# Nanobody design review: phage RecA-dependent nuclease

The target is a phage RecA-dependent nuclease: MLKSRNVTKEQEQFHDDICQHVGCLACWLEGRFNDYVSVHHIDGRTKPDAHWLVLAPCGNHHQIGSGCEAIHKNKARFVKQYGTEMELYKMQVEILLDKKIHVPERVLSLSGFKA

The starting nanobody, numbered sequentially along its chain, is: QVQLQESGGGLVQAGGSLTLSCAVSGLRSNGYSLGWFRQAPGKEREFVAAIGSGDGKTYYTDSVKGRFTISRDNAKNTVFLQMNSLKPEDTAVYYCAAGAVTSVRLVRRPGAYLYWGQGTQVTVSS

This is the structural model for those sequences.
């Protein structure tokens, strides 16, 4: 059936950068920096931009069984509390730019954040 | 580097008016939302007002609605807070903030704003 797309080296670097320098944005909005996180695909793994459209939520805000704040358990409550995934994506780009970390051109375009 | 500089604070009698200004430098043009927050002694910083990027929608905390007006001059990269009918409970340090915030839910959260000014004191005497 449909297969996941391969992750390019530039995409892997972007994934590492968001995990290391941004972390969980739900935690950030609560005033905490949390880099104990994993890559979350906003729009699955098969589309052309799949590996660009990523966030780095922590286990509590990502994985099943973490309560009502988790993306996978209650998206409507998550959005009410922290905003949409694409709103967080733009905030992620802002943080990277502020930290002088390279943001790939495709990521800038997808976020709607213009230089 | 991004810098926000507030001005316009001071001492005013209850019922009076003040205009706060925030000069913004180092930001790309119109891509940011701008907000005003305030902090009274011994209290947490609270949301006052914000103006959104792009569409210019404005947001206010309930206690200032109808009395305060936020506006921006994109050509001068400056945001203003017009404060009318001032009350003693409006006494606080007022902070200007900027961030790439696009949600009504996030616009009120201090954590959504990456850049902050140093604050300007507003004191409303009875």
């Amino acid at each position: 059936m449909l297969k996941s797309r391969n992750v390019t080296k530039e995409q892997e670097q972007f994934h590492d950068d968001i995990c290391q320098h941004v972390g969980c944005l739900a935690c950030w909005l609560e005033g905490r920096f949390n880099d104990y996180v994993s890559v979350h695909h906003i729009d699955g793994r098969t589309k052309p931009d799949a590996h660009w459209l990523v966030l780095a939520p922590c286990g509590n805000h990502h994985q099943i069984g973490s309560g009502c704040e988790a993306i996978h358990k209650n998206k409507a409550r998550f959005v009410k509390q922290y905003g949409t995934e694409m709103e967080l994506y733009k905030m992620q780009v802002e943080i990277l730019l502020d930290k002088k970390i390279h943001v790939p051109e495709r990521v800038l375009s997808l976020s709607g954040f213009k230089a | 580097q991004v810098q926000l500089q507030e001005s316009g604070g001071g001492l005013v009698q209850a019922g009076g008016s003040l205009t706060l200004s925030c000069a913004v430098s180092g930001l790309r043009s119109n891509g940011y939302s701008l907000g005003w927050f305030r902090q009274a002694p011994g209290k947490e910083r609270e949301f006052v007002a914000a103006i959104g990027s792009g569409d210019g929608k404005t947001y206010y905390t309930d206690s200032v609605k109808g009395r305060f007006t936020i506006s921006r001059d994109n050509a001068k990269n400056t945001v203003f807070l017009q404060m009318n009918s001032l009350k003693p409970e409006d006494t606080a340090v007022y902070y200007c903030a900027a961030g790439a915030v696009t949600s009504v839910r996030l616009v009120r959260r201090p954590g959504a704003y990456l850049y902050w000014g140093q604050g300007t004191q507003v004191t409303v005497s009875s």

All structures and binding changes here are computed predictions, not measurements.

## Around the target's F113

The first mutant carries A100→G in the binder's CDR3 and is predicted to associate far less readily than the starting design. A100 packs against the target's K90, E94 and F113, and its backbone hydrogen-bonds to E94. With glycine, no reliable binding pose emerges. Losing the methyl group probably removes close packing and makes the loop more flexible.

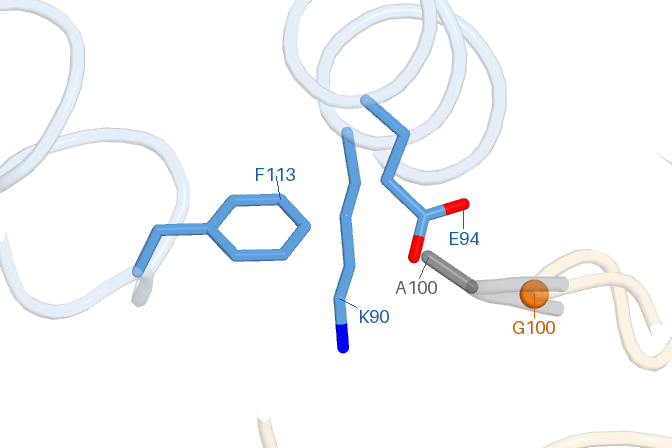
The binder's A100→G beside the target's K90, E94 and F113, with the old side chain gray, the new one orange and target residues blue. These views use one predicted model apiece and draw its polar contacts as dashes; some don't hold up in repeat predictions, and the text doesn't count them.

With Y32→R in CDR1, the modelled complex is much weaker than the starting design's. The tyrosine rests against the target's F113, whereas the arginine mutant cannot be placed with confidence. A long, flexible, charged side chain may be a poor substitute for a flat ring here.

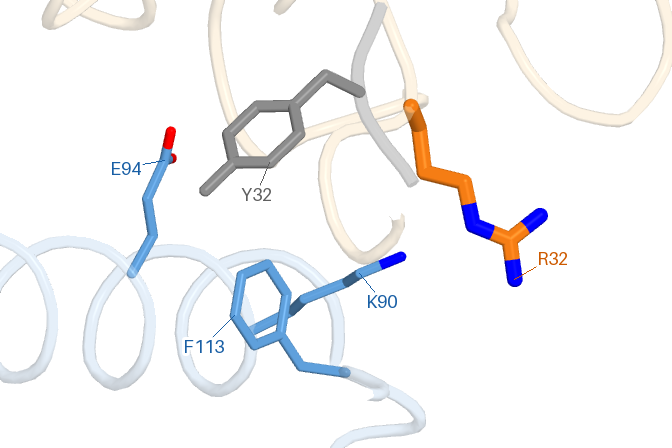
Y32→R, overlaid on the earlier design's pose, near the target's K90, E94 and F113.

For Y32→W together with CDR3's L106→Y, predicted binding is sharply down. In the starting design, Y32 meets the target's F113 and L106 sits against its L29, Y82 and G83. The mutant has no dependable pose. Both replacements are bulkier, so crowding is plausible at either site.

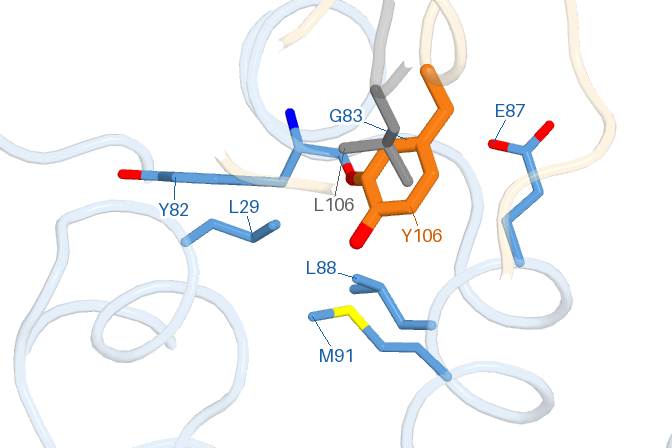
L106→Y among the target's L29, Y82, G83, E87, L88 and M91.

## The target's helix from E94 to D98

Pairing Y32→P with L114→K in CDR3 seems to hurt predicted binding badly. The binder's L114 lies across the target's E94, I95 and D98, but the mutant's placement is uncertain. Proline removes the ring that meets the target's F113 and constrains CDR1, while lysine brings a charge to a position next to the target's hydrophobic I95. Either could be responsible.

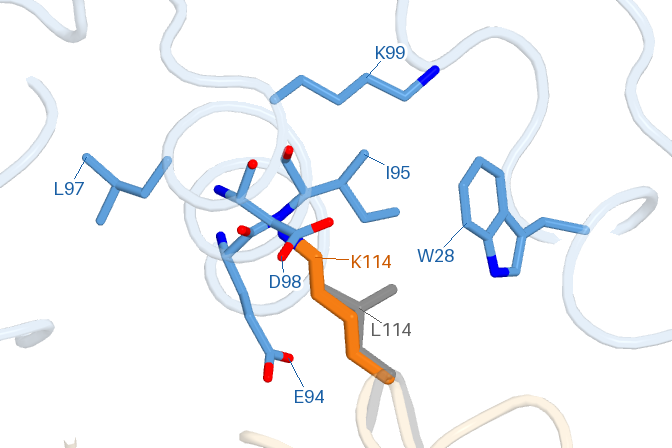
L114→K, overlaid on the earlier pose, with the target's W28, E94, I95, L97, D98 and K99.

G99→K and L114→R, both in CDR3, greatly lower predicted binding. G99 only grazes the target's E94, and L114 supplies packing along that helix. Positive charges might look attractive beside the target's E94 and D98, yet no credible pose results. Acidic side chains also have carbon stems, and this patch may favor packing against them over charge pairing. The starting design remains the current lead.

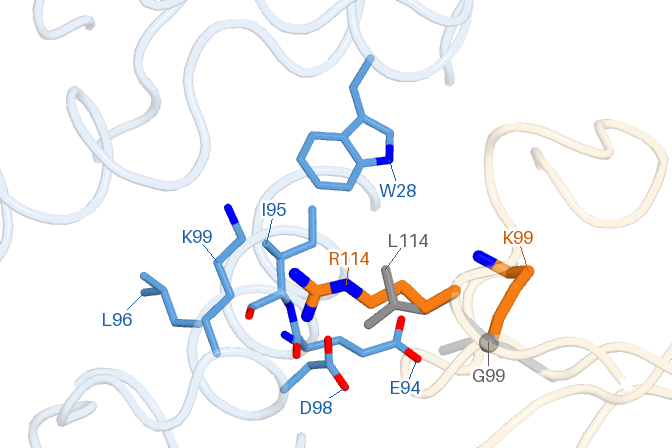
L114→R and G99→K, overlaid on the earlier pose, near the target's W28, E94, I95, L96, D98 and K99.

## CDR3 along the target's V79 to E87

If the binder takes on S103→G and R109→Q, its engagement with the target is expected to be severely impaired. S103 hydrogen-bonds to the target's E87, while R109 packs against the target's L29 and hydrogen-bonds to the backbone of its Q81. The mutant's docking is unresolved. Glycine has no hydroxyl to offer the carboxylate and glutamine has less reach than arginine, but their effects cannot be separated.

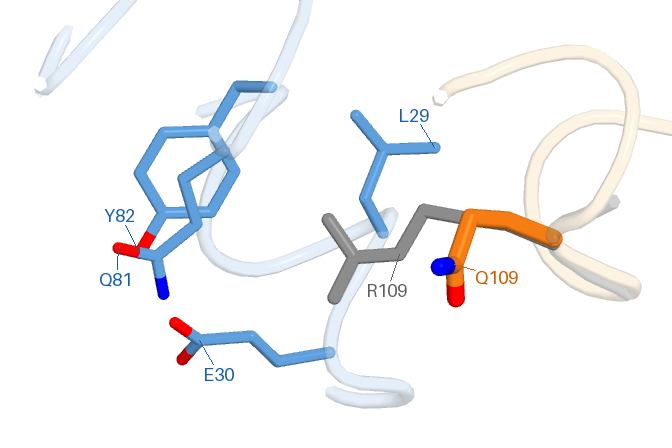
R109→Q beside the target's L29, E30, Q81 and Y82.

The mutant with G99→T and R105→P is predicted to associate more readily than the current lead. Position 105 shifts from packing against the target's V79 and K80 to its K80 and Q81. Proline may stiffen CDR3, and it removes a positive charge beside a target lysine. T99 makes no consistent contact, so any contribution from it is probably indirect.

CDR1 also adjusts. The binder's Y32 leaves the target's F113 and hydrogen-bonds to E94, while the binder's R28 moves from the target's A115 to L97 and F113. In CDR3, S103 loses its packing against the target's E87. Neither mutation can take sole credit, and both are carried forward in the current lead.

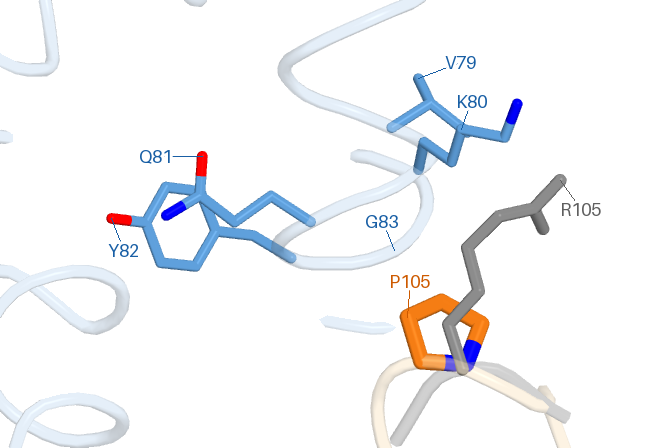
R105→P against the target's V79, K80, Q81, Y82 and G83.

## Binder position 114 and CDR1

With S29→T in CDR1 and L114→I, the complex is modelled as far less tight than with the current lead. Binder position 29 has no lasting contact before or after. I114 keeps the target's E94 and D98 but loses I95. The binder's R28 also loses its packing against the target's L97 and F113, and Y32 loses its hydrogen bond to E94. The disturbance thus reaches both loops.

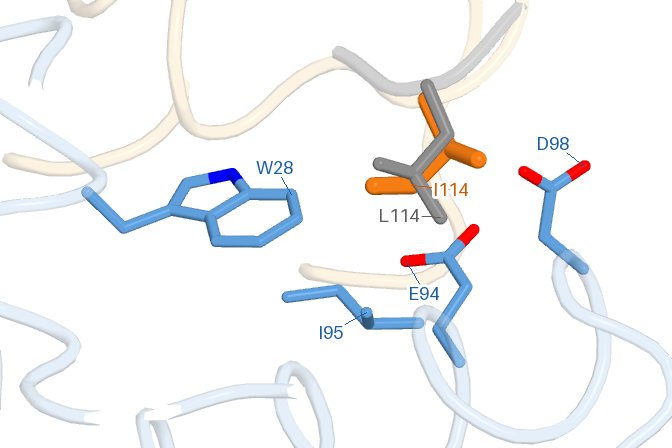
L114→I, from the mutant with S29→T, beside the target's W28, E94, I95 and D98.

When L114→I comes with G31→S in CDR1 instead, predicted binding is down, though less steeply. S31 just brushes the target's K90, where glycine had no regular partner. I114 retains leucine's contacts with the target's E94, I95 and D98, so the contacts do not explain the decline. Both isoleucine mutants fare worse, suggesting that branching next to the backbone fits less well, although neither tests it alone.

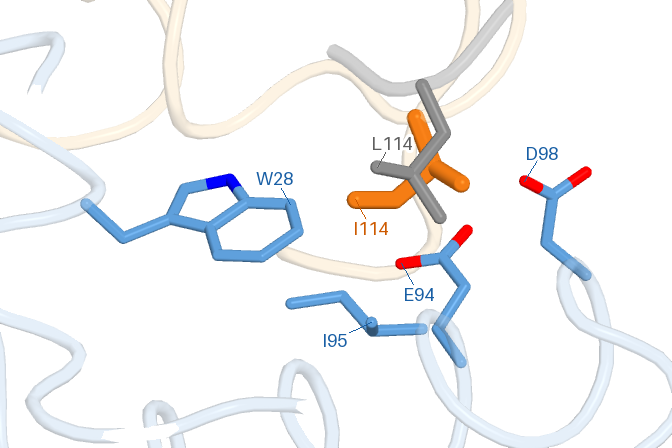
L114→I, from the mutant with G31→S, beside the target's W28, E94, I95 and D98.

## The target's W28 to E30

Combining Y32→H with G111→L in CDR3 seems to help predicted binding. Histidine keeps tyrosine's hydrogen bond and packing with the target's E94, using a smaller ring. L111 preserves the backbone hydrogen bond to the target's W28 and adds packing against L29, plausibly covering hydrophobic surface that glycine leaves open.

Elsewhere, the binder's R28 gives up the target's F113 and hydrogen-bonds to the backbone of the target's K114 and A115. The binder's R109 stops packing against the target's Y82. The gain belongs to the two mutations jointly, and this mutant becomes the current lead.

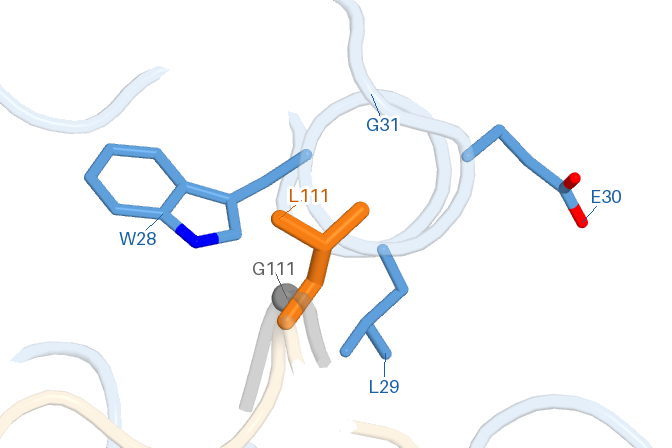
G111→L next to the target's W28, L29, E30 and G31.

N30→D in CDR1, together with the reversal L111→G, lowers predicted binding. N30 lightly touches the target's K114, and aspartate makes no stable contact despite its complementary charge. G111 still hydrogen-bonds to the target's W28 but loses L29, while the binder's R109 regains the target's Y82. This is consistent with useful packing by L111, though N30→D may contribute to the loss. The current lead keeps N30 and L111.

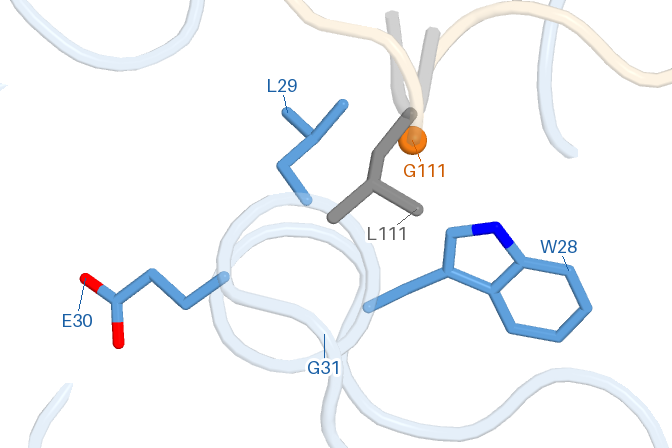
L111→G next to the target's W28, L29, E30 and G31.

If the binder takes on R109→H alone, its engagement is predicted to be enhanced. Histidine keeps arginine's packing against the target's L29 and the hydrogen bond to that residue's backbone. It gives up a salt bridge to the target's E30 and the hydrogen bond to the Q81 backbone. The binder's R28 also loses the target's L97 and its hydrogen bonds to the target's K114.

In exchange, the binder's P105 now packs against the target's G83, and L111 against W28. The compact ring may let CDR3 settle more closely, outweighing the lost polar contacts. H109 joins the current lead.

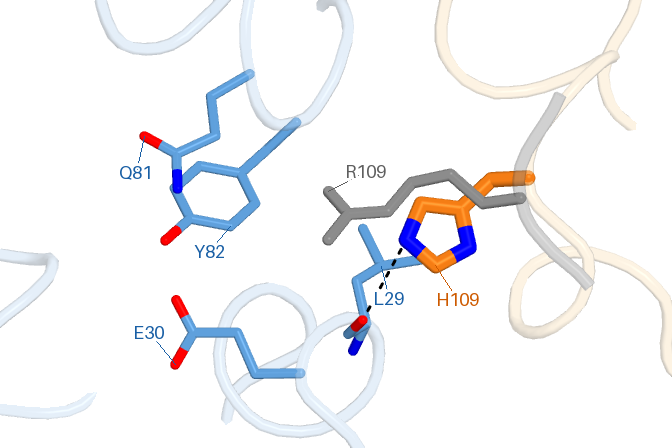
R109→H beside the target's L29, E30, Q81 and Y82.

## The target's E87 and the neighboring surface

The S103→R mutant is expected to associate much less readily than the current lead. S103 hydrogen-bonds to the target's E87 through both backbone and side chain. Arginine could in principle form a salt bridge, but no convincing pose is found. Together with the earlier mutant containing glycine here, this suggests a need for a short hydrogen-bond donor.

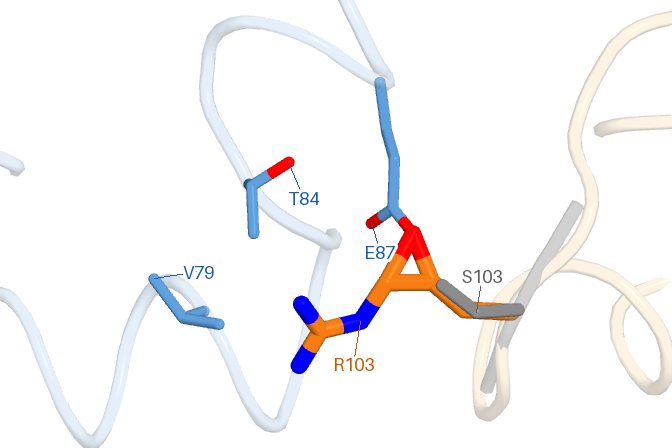
S103→R near the target's V79, T84 and E87.

With T102→K, the predicted complex is far weaker than the current lead's. Like its neighbor S103, T102 holds the target's E87 through backbone and side-chain hydrogen bonds. The lysine mutant has no well-defined pose. Lysine is probably too long to reproduce that close arrangement, and it brings a positive charge near the target's K90.

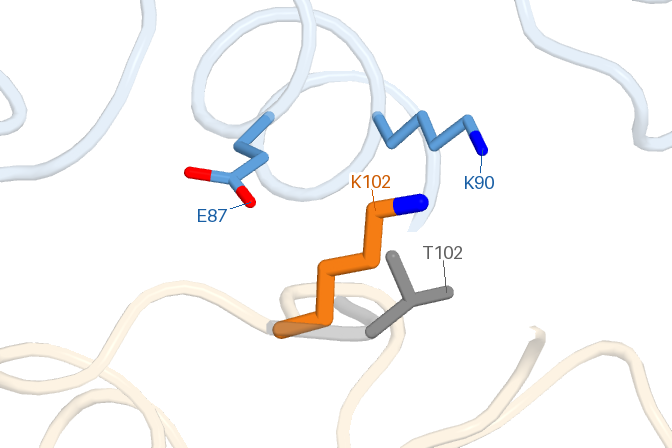
T102→K beside the target's E87 and K90.

For T102→K combined with P105→A, computed binding is again sharply down. This mutant does yield a pose, in which K102 merely skims the target's E87 and threonine's hydrogen bonds are gone. A105 makes only glancing contact with the target's V79, K80, Q81 and G83, whereas proline packs against K80 and G83. Since T102→K causes a large loss by itself, alanine's own cost is unclear.

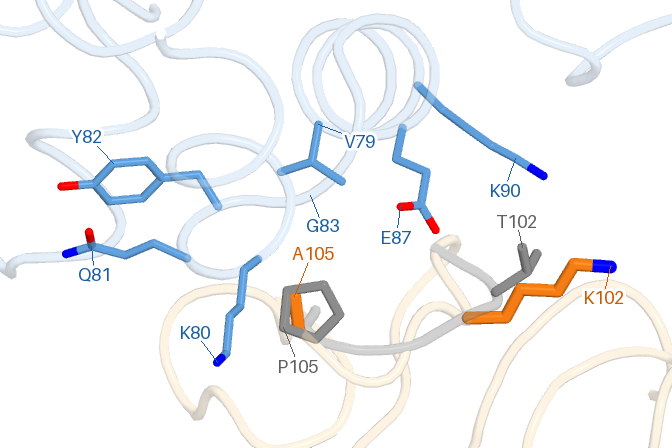
P105→A and T102→K along the target's V79, K80, Q81, Y82, G83, E87 and K90.

L106→H with L111→I seems very harmful to predicted binding. In the current lead, L106 packs against the target's L29, Y82, G83 and E87, while L111 covers its W28 and L29. The mutant cannot be positioned reliably. Histidine adds polarity to a partly hydrophobic site, and isoleucine may distort the backbone that hydrogen-bonds to the target's W28. Either change might upset the shared packing around L29.

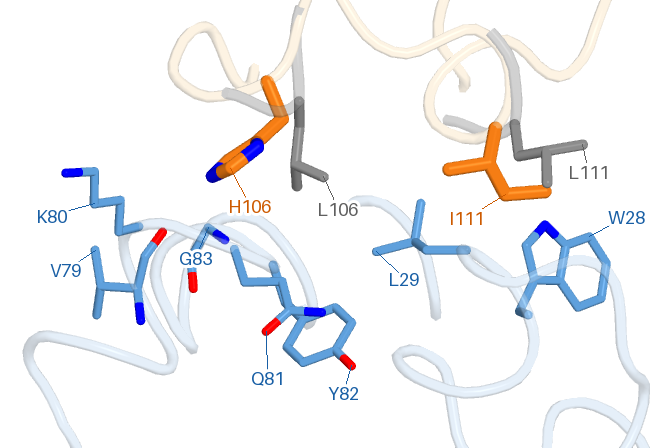
L111→I and L106→H, overlaid on the earlier pose, with the target's W28, L29, V79, K80, Q81, Y82 and G83.

T99→S and P105→V together lower predicted binding by a wide margin. Position 99 only grazes the target's E94 with either side chain. Valine keeps contact with the target's K80 but trades G83 for Y82. Further away, the binder's T102 loses its hydrogen bonds to the target's E87, and L111 no longer packs against the target's W28. These distant losses suggest that proline, T99 or both help set the shape of CDR3.

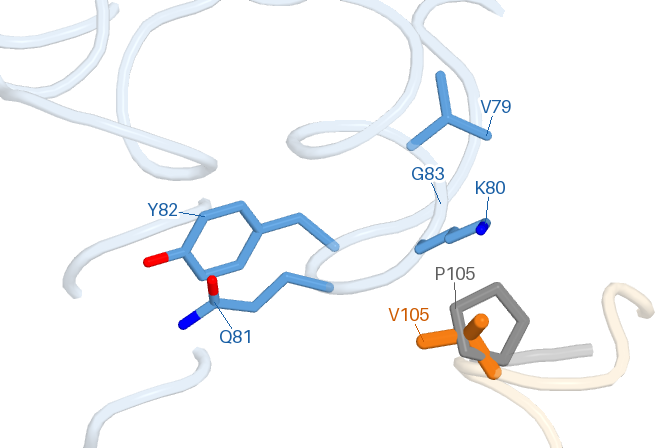
P105→V against the target's V79, K80, Q81, Y82 and G83.

## What the target wants from a binder

The best design carries Y32→H, G99→T, R105→P, R109→H and G111→L. Its interface is modelled with confidence, and it is predicted to bind far better than the starting nanobody.

Its sequence is: QVQLQESGGGLVQAGGSLTLSCAVSGLRSNGHSLGWFRQAPGKEREFVAAIGSGDGKTYYTDSVKGRFTISRDNAKNTVFLQMNSLKPEDTAVYYCAATAVTSVPLVRHPLAYLYWGQGTQVTVSS

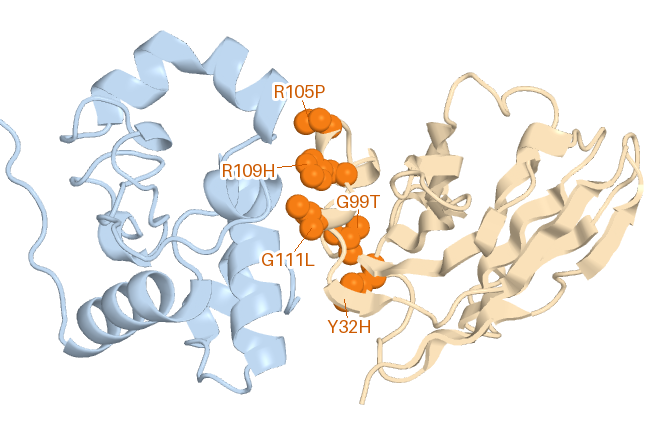
The whole final complex, with the target pale blue, the binder pale orange and side chains that differ from the start as orange spheres.

The predictions favor a closely fitted CDR3. At the target's E87, they favor the short hydroxyl side chains of the binder's T102 and S103, with V101 packing alongside. Along the target's K90 to D98 helix, they favor the binder's small A100 and a leucine at 114. Y115 packs against the target's E94, and a modest hydrogen-bonding ring, H32, reaches the same residue from CDR1.

Around the target's W28, L29 and Y82, the preferred binder residues are hydrophobic leucines at 106 and 111 and a compact histidine at 109. Proline at 105, accompanied by T99, suits the target's K80 and G83 and may brace the loop. Several of these preferences rest on paired mutations and are less certain individually.

The predictions argue against glycine at binder position 100, arginine at 32, and long basic side chains at 102 or 103. More tentatively, they disfavor basic residues at 99 and 114, aromatic rings at 106, and isoleucine in place of the interface leucines. The target's acidic residues appear better served by short hydrogen-bond donors and close packing than by added positive charge.